Substitutions in an antibody Fv against glyoxalase

Target, glyoxalase (residues written without a prefix): MTQNSPNPLSSHVLLAAQKPVEQVLAYFADHGFDVGEVIASGFALTGPRTAYLETFGTAPDTTQSDELPLERLPREIADGIEAVAVLSPPDFGPTSY

Starting Fv (heavy chain H: and light chain L:, each numbered sequentially): VH: QVQLQESGPGLVKPSETLSLTCTVSGFSVSDYNWHWVRQAPGKGLEWLGVIFYNGKTRYNTPFTSRLTISVDTSKNQFSLKLSSVTAADTAVYYCARLAVDQQTHWGQGTLVTVSS VL: EIVLTQSPDFQSVTPKEKVTITCRASQSVGDALHWYQQKPDQSPKLLIKHASELDSGIPSRFSGSGSGTDFTLTINSLEAEDAATYYCQQSFSSPWTFGQGTKLEIK

A model of the two together, with the target as the first chain:
């Protein structure tokens, strides 16, 4: 009964310096994302694949880039964002932490 | 194919609670954001509110004290309750998915009349 | 709250003419402005998204322009089936809002 679509996807919003943050947070919250607390200059963004497709035109699990494109965002919102980073799984090579 | 269908009583007495359900076919109700929009006879469209996939809601300002939108995942439905209704709440009520970059879907609408 | 004001409220038009409908927002909505068509006794239908992008299956005689606060829906060479009420809607910030509507009818 609680079966949902695929697991929520994650990304990290890096905020632009010296821009109002409240409008950016409100925008994503109004578009169906879970918005994390602002820590330093960014916040976690979590949501279903469909929210990412509507907001960015692509999703963290299908993009070929380590950043999501910002051109679909309203200019006023995009101006407050330095980048939206796609979180990659840990590298399991010899450099384990 | 996605279909949305409103259901509920077409007549509600003043001061009572208007209760509507939207049945969703073709999508899981827990994966998307769902809206309620109404239209009084001869008037324009009025956005009532949204429930997001994570269960959070946003309501239009005049309705914040009277409106509840909720989801029942076991029935693949979402619902509207509007308390303390008056004749001004007489309208056609639509459930909708307003995902303009993917697809928009609207129910056919259901008229609710508030009358003694 | 962002108020959307459409102009005109009503217009009677001859087929094949060009029709222009405007929508003015009380504050900037960027390009998060969408246009819907509603025929009598029907649900609204999306025409234009993000100010200027036609939705799938919409005839090319429809177009949209604008950003920020001033937006225009244009119908080039009006068809009889275009008699309807047209609404702009912003999705920039909650609460989402609709314009009051523009009713077009055929002379």
């Amino acid at each position: 009964m609680t079966q949902n679509s695929p697991n929520p996807l994650s990304s990290h919003v890096l905020l632009a310096a010296q821009k109002p943050v409240e409008q950016v947070l409100a925008y994503f919250a109004d578009h169906g994302f879970d918005v994390g607390e602002v820590i330093a200059s960014g916040f976690a963004l979590t949501g279903p694949r469909t929210a990412y497709l509507e907001t960015f035109g692509t999703a963290p699990d299908t993009t070929q880039s380590d950043e999501l494109p910002l051109e679909r965002l309203p200019r006023e919102i995009a101006d407050g964002i330095e980048a939206v980073a796609v979180l990659s799984p840990p590298d399991f090579g010899p450099t384990s932490y | 194919q996605v279909q949305l269908q409103e259901s509920g009583p077409g007549l509600v007495k003043p001061s009572e609670t208007l209760s509507l359900t939207c049945t969703v076919s073709g999508f899981s109700v827990s994966d998307y954001n769902w809206h309620w929009v109404r239209q009084a006879p001869g008037k324009g469209l009025e956005w009532l509110g949204v429930i997001f996939y994570n269960g959070k809601t946003r309501y239009n300002t005049p309705f914040t004290s009277r409106l509840t939108i909720s989801v029942d995942t076991s029935k693949n439905q979402f619902s509207l309750k509007l308390s303390s209704v008056t004749a001004a709440d007489t309208a056609v009520y639509y459930c909708a998915r307003l995902a303009v970059d993917q697809q928009t879907h609207w129910g056919q609408g259901t008229l609710v009349t508030v009358s003694s | 709250e962002i108020v959307l004001t459409q102009s005109p409220d009503f217009q009677s038009v001859t087929p094949k003419e060009k029709v222009t409908i405007t929508c003015r927002a009380s504050q900037s909505v960027g390009d998060a402005l969408h246009w819907y068509q509603q025929k009598p006794d029907q649900s609204p239908k999306l025409l234009i998204k993000h100010a200027s992008e036609l939705d799938s299956g919409i005839p090319s005689r429809f177009s949209g322009s604008g950003s920020g606060t001033d937006f225009t829906l244009t119908i080039n060479s009006l068809e009889a089936e275009d008699a309807a009420t047209y609404y702009c809607q912003q999705s920039f910030s909650s609460p989402w809002t609709f314009g009051q509507g523009t009713k077009l009818e055929i002379k």

All structures and binding changes here are computed predictions rather than measurements.

1. Claim: the H:D101K mutant binds better than the starting design. Agree or disagree? Prediction: disagree; it binds worse. In CDR-H3, H:D101 rests against target E54 and forms a salt bridge with R72. With lysine, no reliable complex is modelled, plausibly because a positive charge now faces the arginine. The starting design stays.

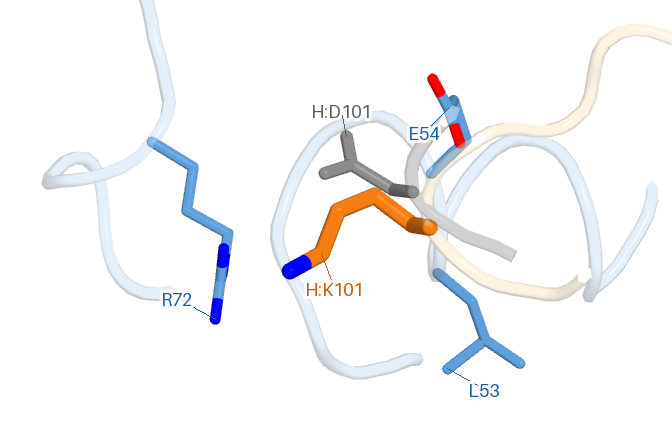
H:D101K near target L53, E54 and R72, with the old side chain gray, the new one orange and target residues blue. Here and below, any dashes link polar atoms that lie close in one sampled model; the text goes by what most predictions agree on, which may be fewer bonds.

2. Could H:A99R give the binder a tighter hold? Prediction: no, a looser one. This CDR-H3 alanine only grazes target E54. Arginine might seem a natural partner for that glutamate, but the mutant cannot be placed with confidence, which suggests too little room for a long side chain. Alanine stays.

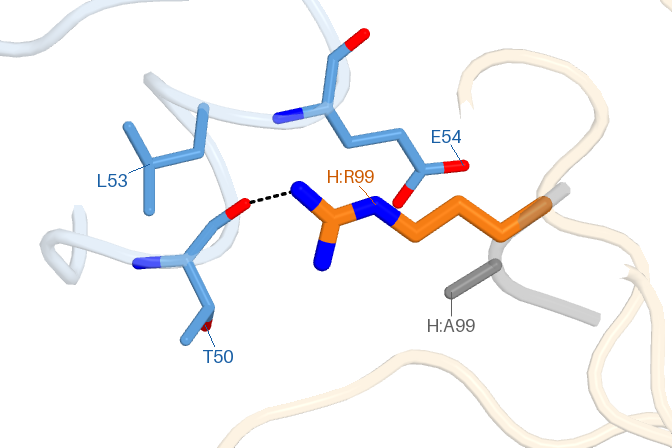
H:A99R near target T50, L53 and E54.

3. Does H:N54D with H:Q102L improve binding? Prediction: no; it is about the same. In CDR-H2, aspartate gives up the asparagine's hydrogen bond to target D34, and H:Y53 loses its bond to D34 too. In CDR-H3, leucine trades a hydrogen bond to the T50 backbone for added contact with L53. Losses and gains may cancel, and neither substitution is kept.

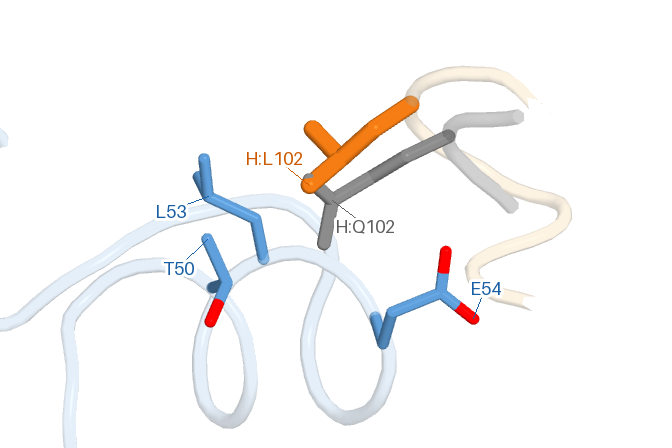
H:Q102L near target T50, L53 and E54.

4. How does affinity change with H:D101N and L:D31E? Prediction: it rises sharply. H:N101 loses the salt bridge to target R72 but still lies against it, and gains hydrogen bonds with E54. In CDR-L1, where aspartate only brushed P74, the longer glutamate reaches R75, making a salt bridge and a hydrogen bond to its backbone. Either substitution could drive the gain, and this mutant becomes the best design so far.

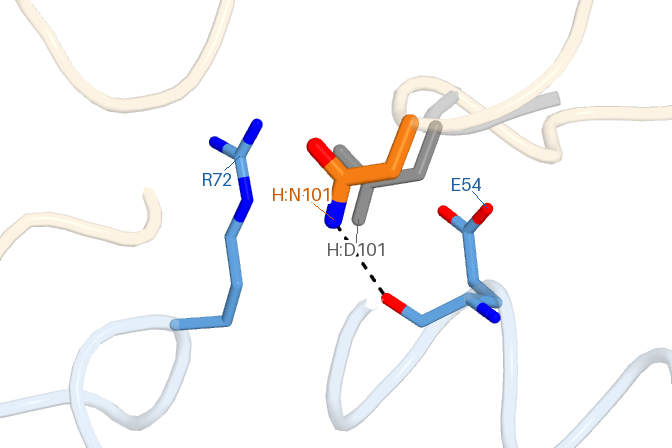
H:D101N near target E54 and R72.

5. Does H:Q102N hurt binding? Prediction: yes, binding suffers badly. Glutamine hydrogen-bonds to the target's T50 backbone and to E54, and lies against L53 and E54. Asparagine offers the same amide on a chain one carbon shorter and only skims L53 and E54, so reach appears to matter. Glutamine stays.

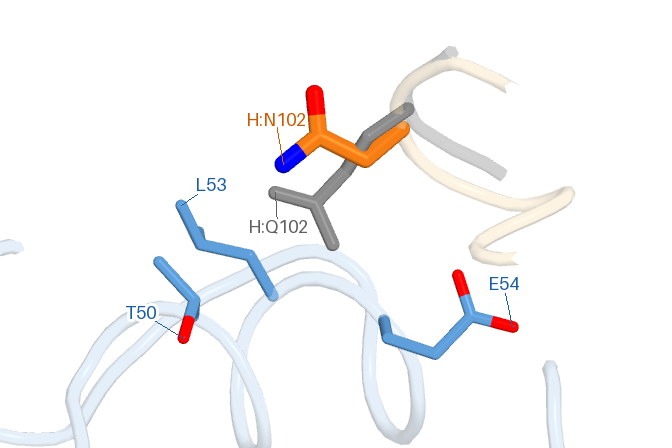
H:Q102N near target T50, L53 and E54.

6. Do L:S91L and L:F92N leave binding intact? Prediction: no, they severely impair it. In CDR-L3, the backbone of L:S91 bonds to target H31, while the L:F92 ring nestles against Q23, P74, E76 and I77. The mutant yields no dependable complex. Losing the ring, crowding position L:91 or both could be responsible, and the pair is dropped.

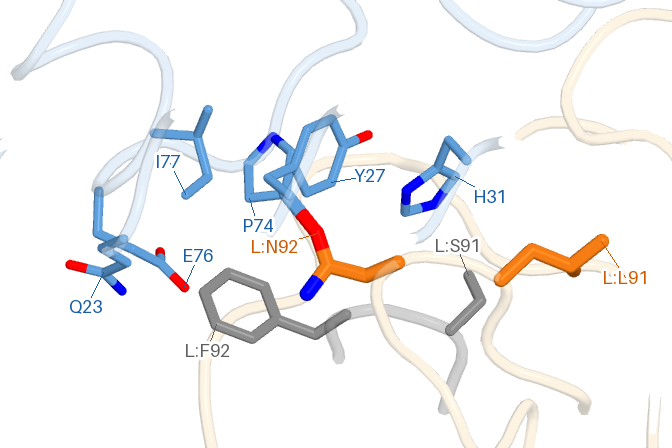
L:S91L and L:F92N near target Q23, H31, P74, E76 and I77.

7. Claim: the mutant with H:N101E and L:W96L binds better than the best design so far. Agree or disagree? Prediction: disagree; it binds far worse. Glutamate restores a salt bridge to target R72 but lacks asparagine's bond to the E54 backbone. In CDR-L3, leucine loses tryptophan's contact with target H31, and the bridge from L:E31 to R75 also disappears. One new charge pair apparently cannot repay these losses, and neither substitution is kept.

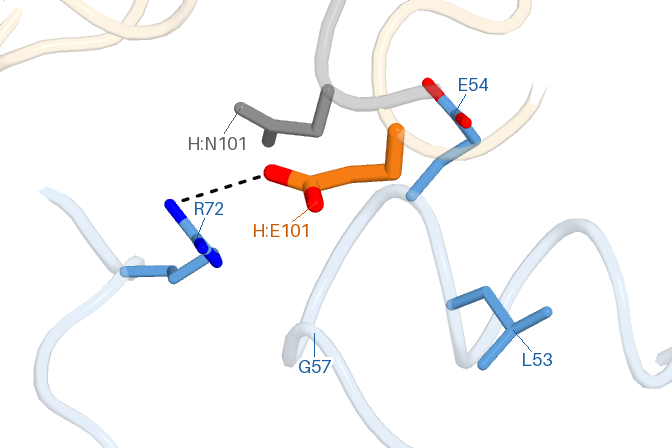
H:N101E near target L53, E54 and R72.

8. Could H:N54V tighten the binder's hold? Prediction: no, it loosens it. Valine makes no lasting contact, and target D34 loses its hydrogen bonds from both H:N54 and H:Y53. Mutant 3 lost these bonds too, without a net cost, so valine's nonpolar, branched shape may be part of the problem. Asparagine stays.

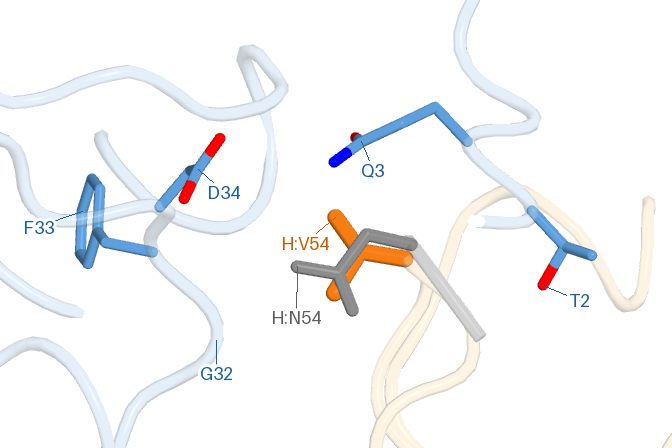
H:N54V near target G32, F33 and D34.

9. Does H:N54M with L:V29T represent an improvement in binding? Prediction: no, a regression. Methionine lies along target G32, F33 and D34, but both hydrogen bonds to D34 again vanish. In CDR-L1, threonine loses valine's faint contact with P74 and E76. Nonpolar contact may be a poor trade beside D34, though the two effects cannot be separated. Both substitutions are dropped.

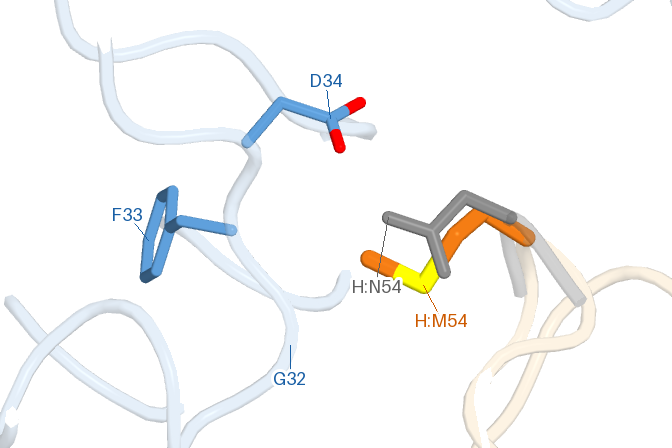
H:N54M near target G32, F33 and D34.

10. What happens to affinity with H:F52N and H:Y53F? Prediction: it rises. H:F52 lay against target D30, H31 and G32, whereas asparagine only brushes G32 and F33. H:F53 lacks the hydroxyl that bonded to D34, but keeps G47 and P48 and presses against P8 and D34. H:Y32 gains contact with A51 and E54, while L:E53 loses a salt bridge to R72. The contacts do not clearly explain the gain, though the loops may settle more comfortably. Both substitutions are carried forward.

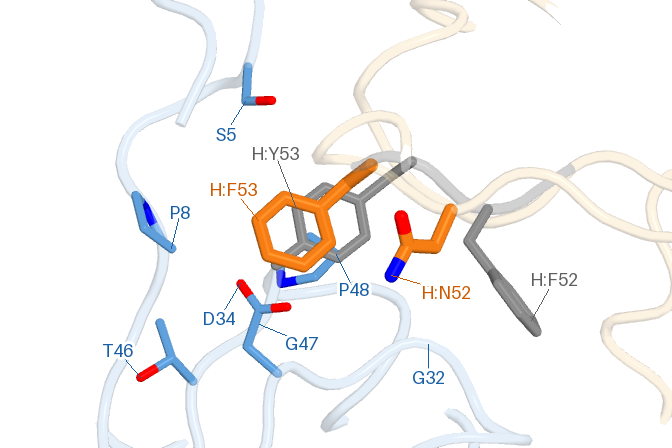
H:F52N and H:Y53F near target P8, G32, D34, G47 and P48.

11. Would H:L98R with L:E31Q hurt binding? Prediction: yes, greatly. H:L98 in CDR-H3 scarcely meets target E54, while L:E31 forms a salt bridge with R75. The mutant has no trustworthy bound arrangement. Glutamine lacks the charge for that bridge, and arginine may disturb CDR-H3, so either could contribute. Neither is kept.

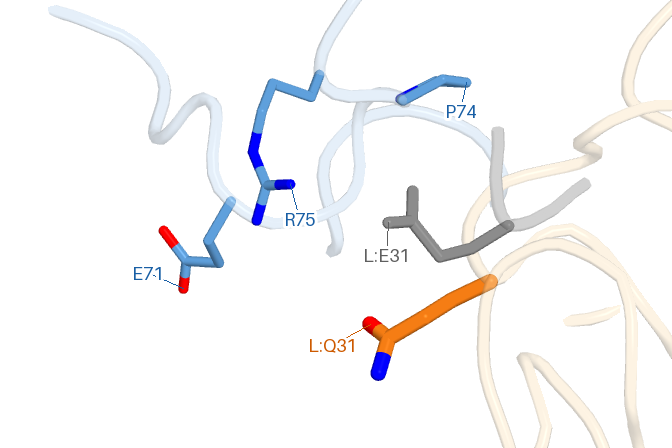
L:E31Q near target E71, P74 and R75.

12. Does H:Q102Y leave binding intact? Prediction: no, it strongly impairs it. Glutamine's hydrogen bonds to the target's T50 backbone and to E54 give way to glancing contact with L53 and E54. A rigid ring probably cannot fit where the slender, flexible glutamine does. Glutamine stays.

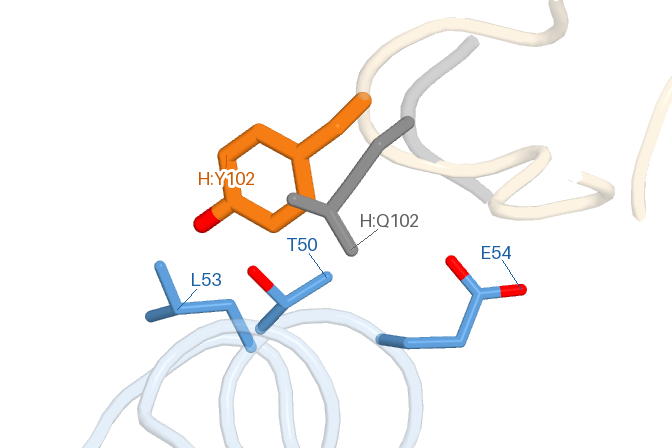
H:Q102Y near target T50, L53 and E54.

13. Claim: H:Y32T with L:W96K makes a better binder than the best design so far. Agree or disagree? Prediction: disagree; it binds far worse. H:Y32 in CDR-H1 covers target T50, A51 and E54, and L:W96 leans on target H31. With both rings gone, no convincing complex emerges. At least one broad aromatic surface seems to be needed, and both are retained.

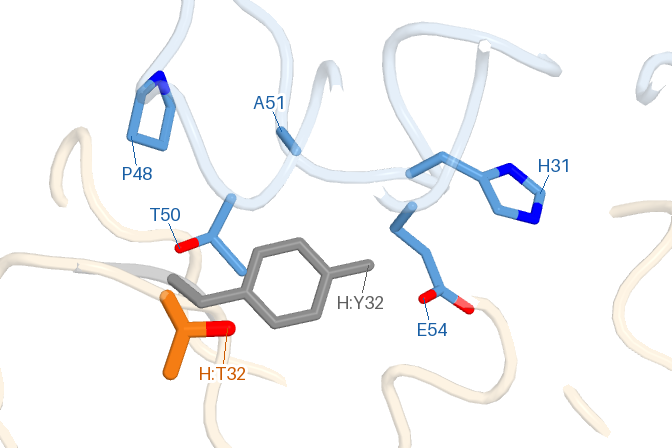
H:Y32T, laid onto the earlier design's pose, near target H31, T50, A51 and E54.

14. Could L:G30S give a tighter hold on the target? Prediction: yes, a tighter hold. Glycine in CDR-L1 hardly reaches target P74 and E76. Serine hydrogen-bonds to the backbones of R75 and E76 and rests against E76, so a small hydroxyl group seems well matched to this stretch of backbone. Elsewhere, H:D31 gains a hydrogen bond to T50 and H:Y32 meets target H31. This mutant becomes the best design so far.

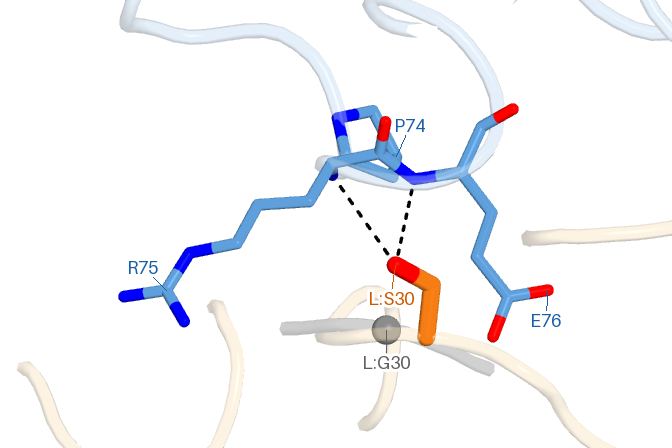
L:G30S near target P74, R75 and E76.

15. Does H:Q102E with L:S30G improve binding? Prediction: no, it is a large regression. Glutamate touches target T50 and L53 but loses glutamine's hydrogen bonds, probably because its side chain cannot donate one and is repelled by E54. Glycine removes the bonds to the R75 and E76 backbones. The fall exceeds the gain from serine in mutant 14, suggesting that both substitutions cost something. Neither is kept.

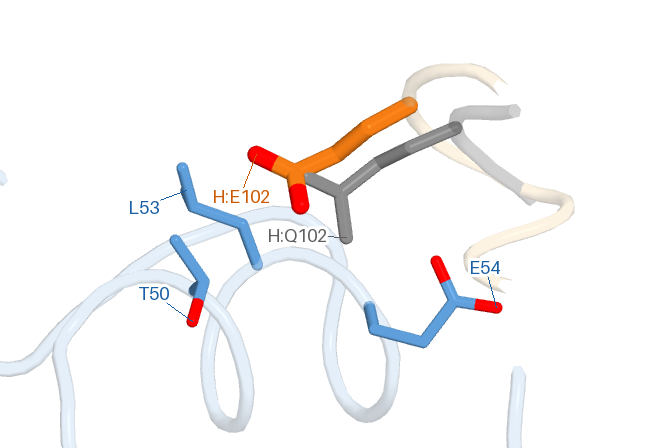
H:Q102E near target T50, L53 and E54.

16. How does affinity respond to L:S30G with L:E31D? Prediction: it falls steeply. The hydrogen bonds to the target's R75 and E76 backbones and the salt bridge to R75 all go, leaving only slight contact with P74 and E76. Aspartate has glutamate's charge but apparently too little reach to pair with R75. Serine and glutamate stay.

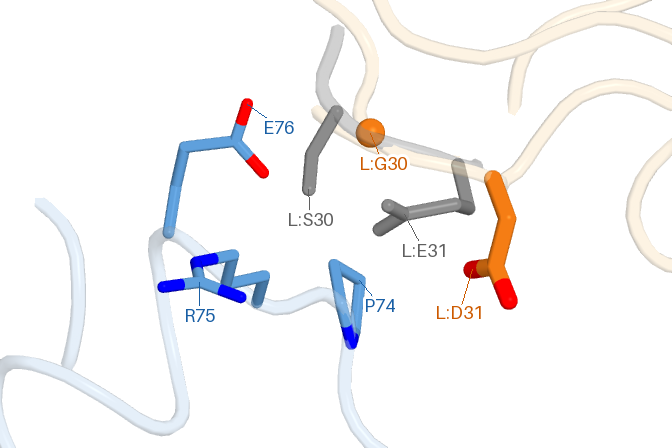
L:S30G and L:E31D near target P74, R75 and E76.

17. Does L:S94D hurt binding? Prediction: yes, severely. This CDR-L3 position keeps its backbone hydrogen bond to target D30, but now sets a negative charge close to that aspartate. Repulsion is the likely cause, and H:Y32 also loses contact with target H31. Serine stays.

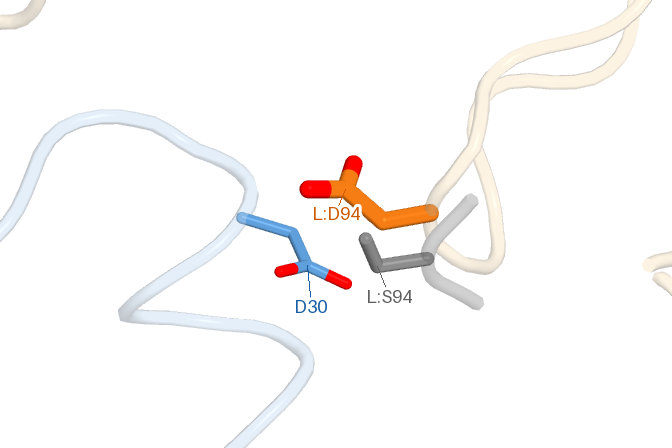
L:S94D near target D30.

18. Do L:S91I and L:F92L leave binding intact? Prediction: no, they impair it. Isoleucine keeps the backbone bond to target H31 and adds contact there. Leucine retains P74 and I77 but misses Q23 and E76, which phenylalanine reached, and H:N33 loses a bond to the G32 backbone. Reduced coverage at L:92 or added bulk at L:91 could explain the decline, and the pair is dropped.

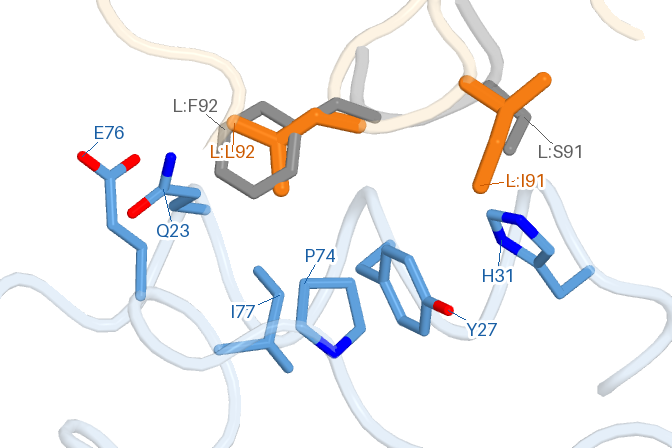
L:S91I and L:F92L near target Q23, H31, P74, E76 and I77.

The best design overall is mutant 14, which carries H:F52N, H:Y53F, H:D101N, L:G30S and L:D31E. Its interface is modelled with confidence, and it is predicted to bind far better than the starting design.

Final sequence: VH: QVQLQESGPGLVKPSETLSLTCTVSGFSVSDYNWHWVRQAPGKGLEWLGVINFNGKTRYNTPFTSRLTISVDTSKNQFSLKLSSVTAADTAVYYCARLAVNQQTHWGQGTLVTVSS VL: EIVLTQSPDFQSVTPKEKVTITCRASQSVSEALHWYQQKPDQSPKLLIKHASELDSGIPSRFSGSGSGTDFTLTINSLEAEDAATYYCQQSFSSPWTFGQGTKLEIK

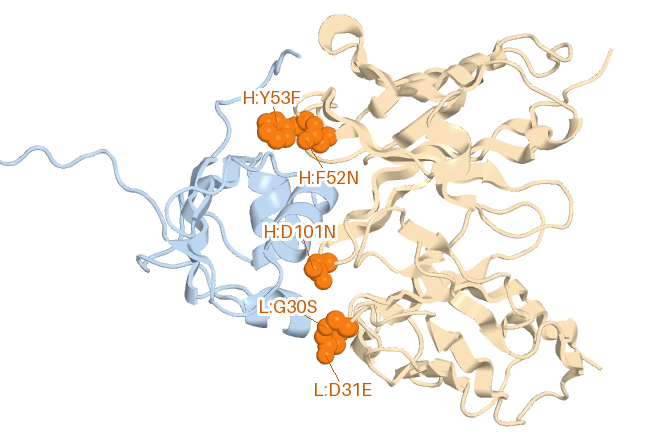
The whole final complex, with the target pale blue, the binder pale orange and side chains that differ from the start as orange spheres.

Around target T50 and E54, the predictions favor neutral amides in CDR-H3: glutamine at H:102, whose length and hydrogen bonding both seem to count, and asparagine at H:101. At R75 and E76, they favor a small hydroxyl side chain at L:30 and a long acidic one at L:31, although L:E31 and H:N101 arrived together and share the credit.

The favored design also spreads aromatic rings across the target: H:Y32 over T50, A51 and E54, H:F53 over P8, G47 and P48, L:F92 over Q23, P74, E76 and I77, and L:W96 over D30 and H31. Support for these, and for the smaller asparagine at H:52, comes only from paired substitutions. The target's acidic D30 and D34 are met by neutral polar residues, L:S94 and H:N54, and by positive ones, H:R58 and H:K56.

The predictions disfavor an acid at L:94, nonpolar side chains at H:54, and shorter, aromatic or acidic replacements for H:Q102. They also disfavor long positive side chains at the CDR-H3 positions where these were tried, even with target E54 close by.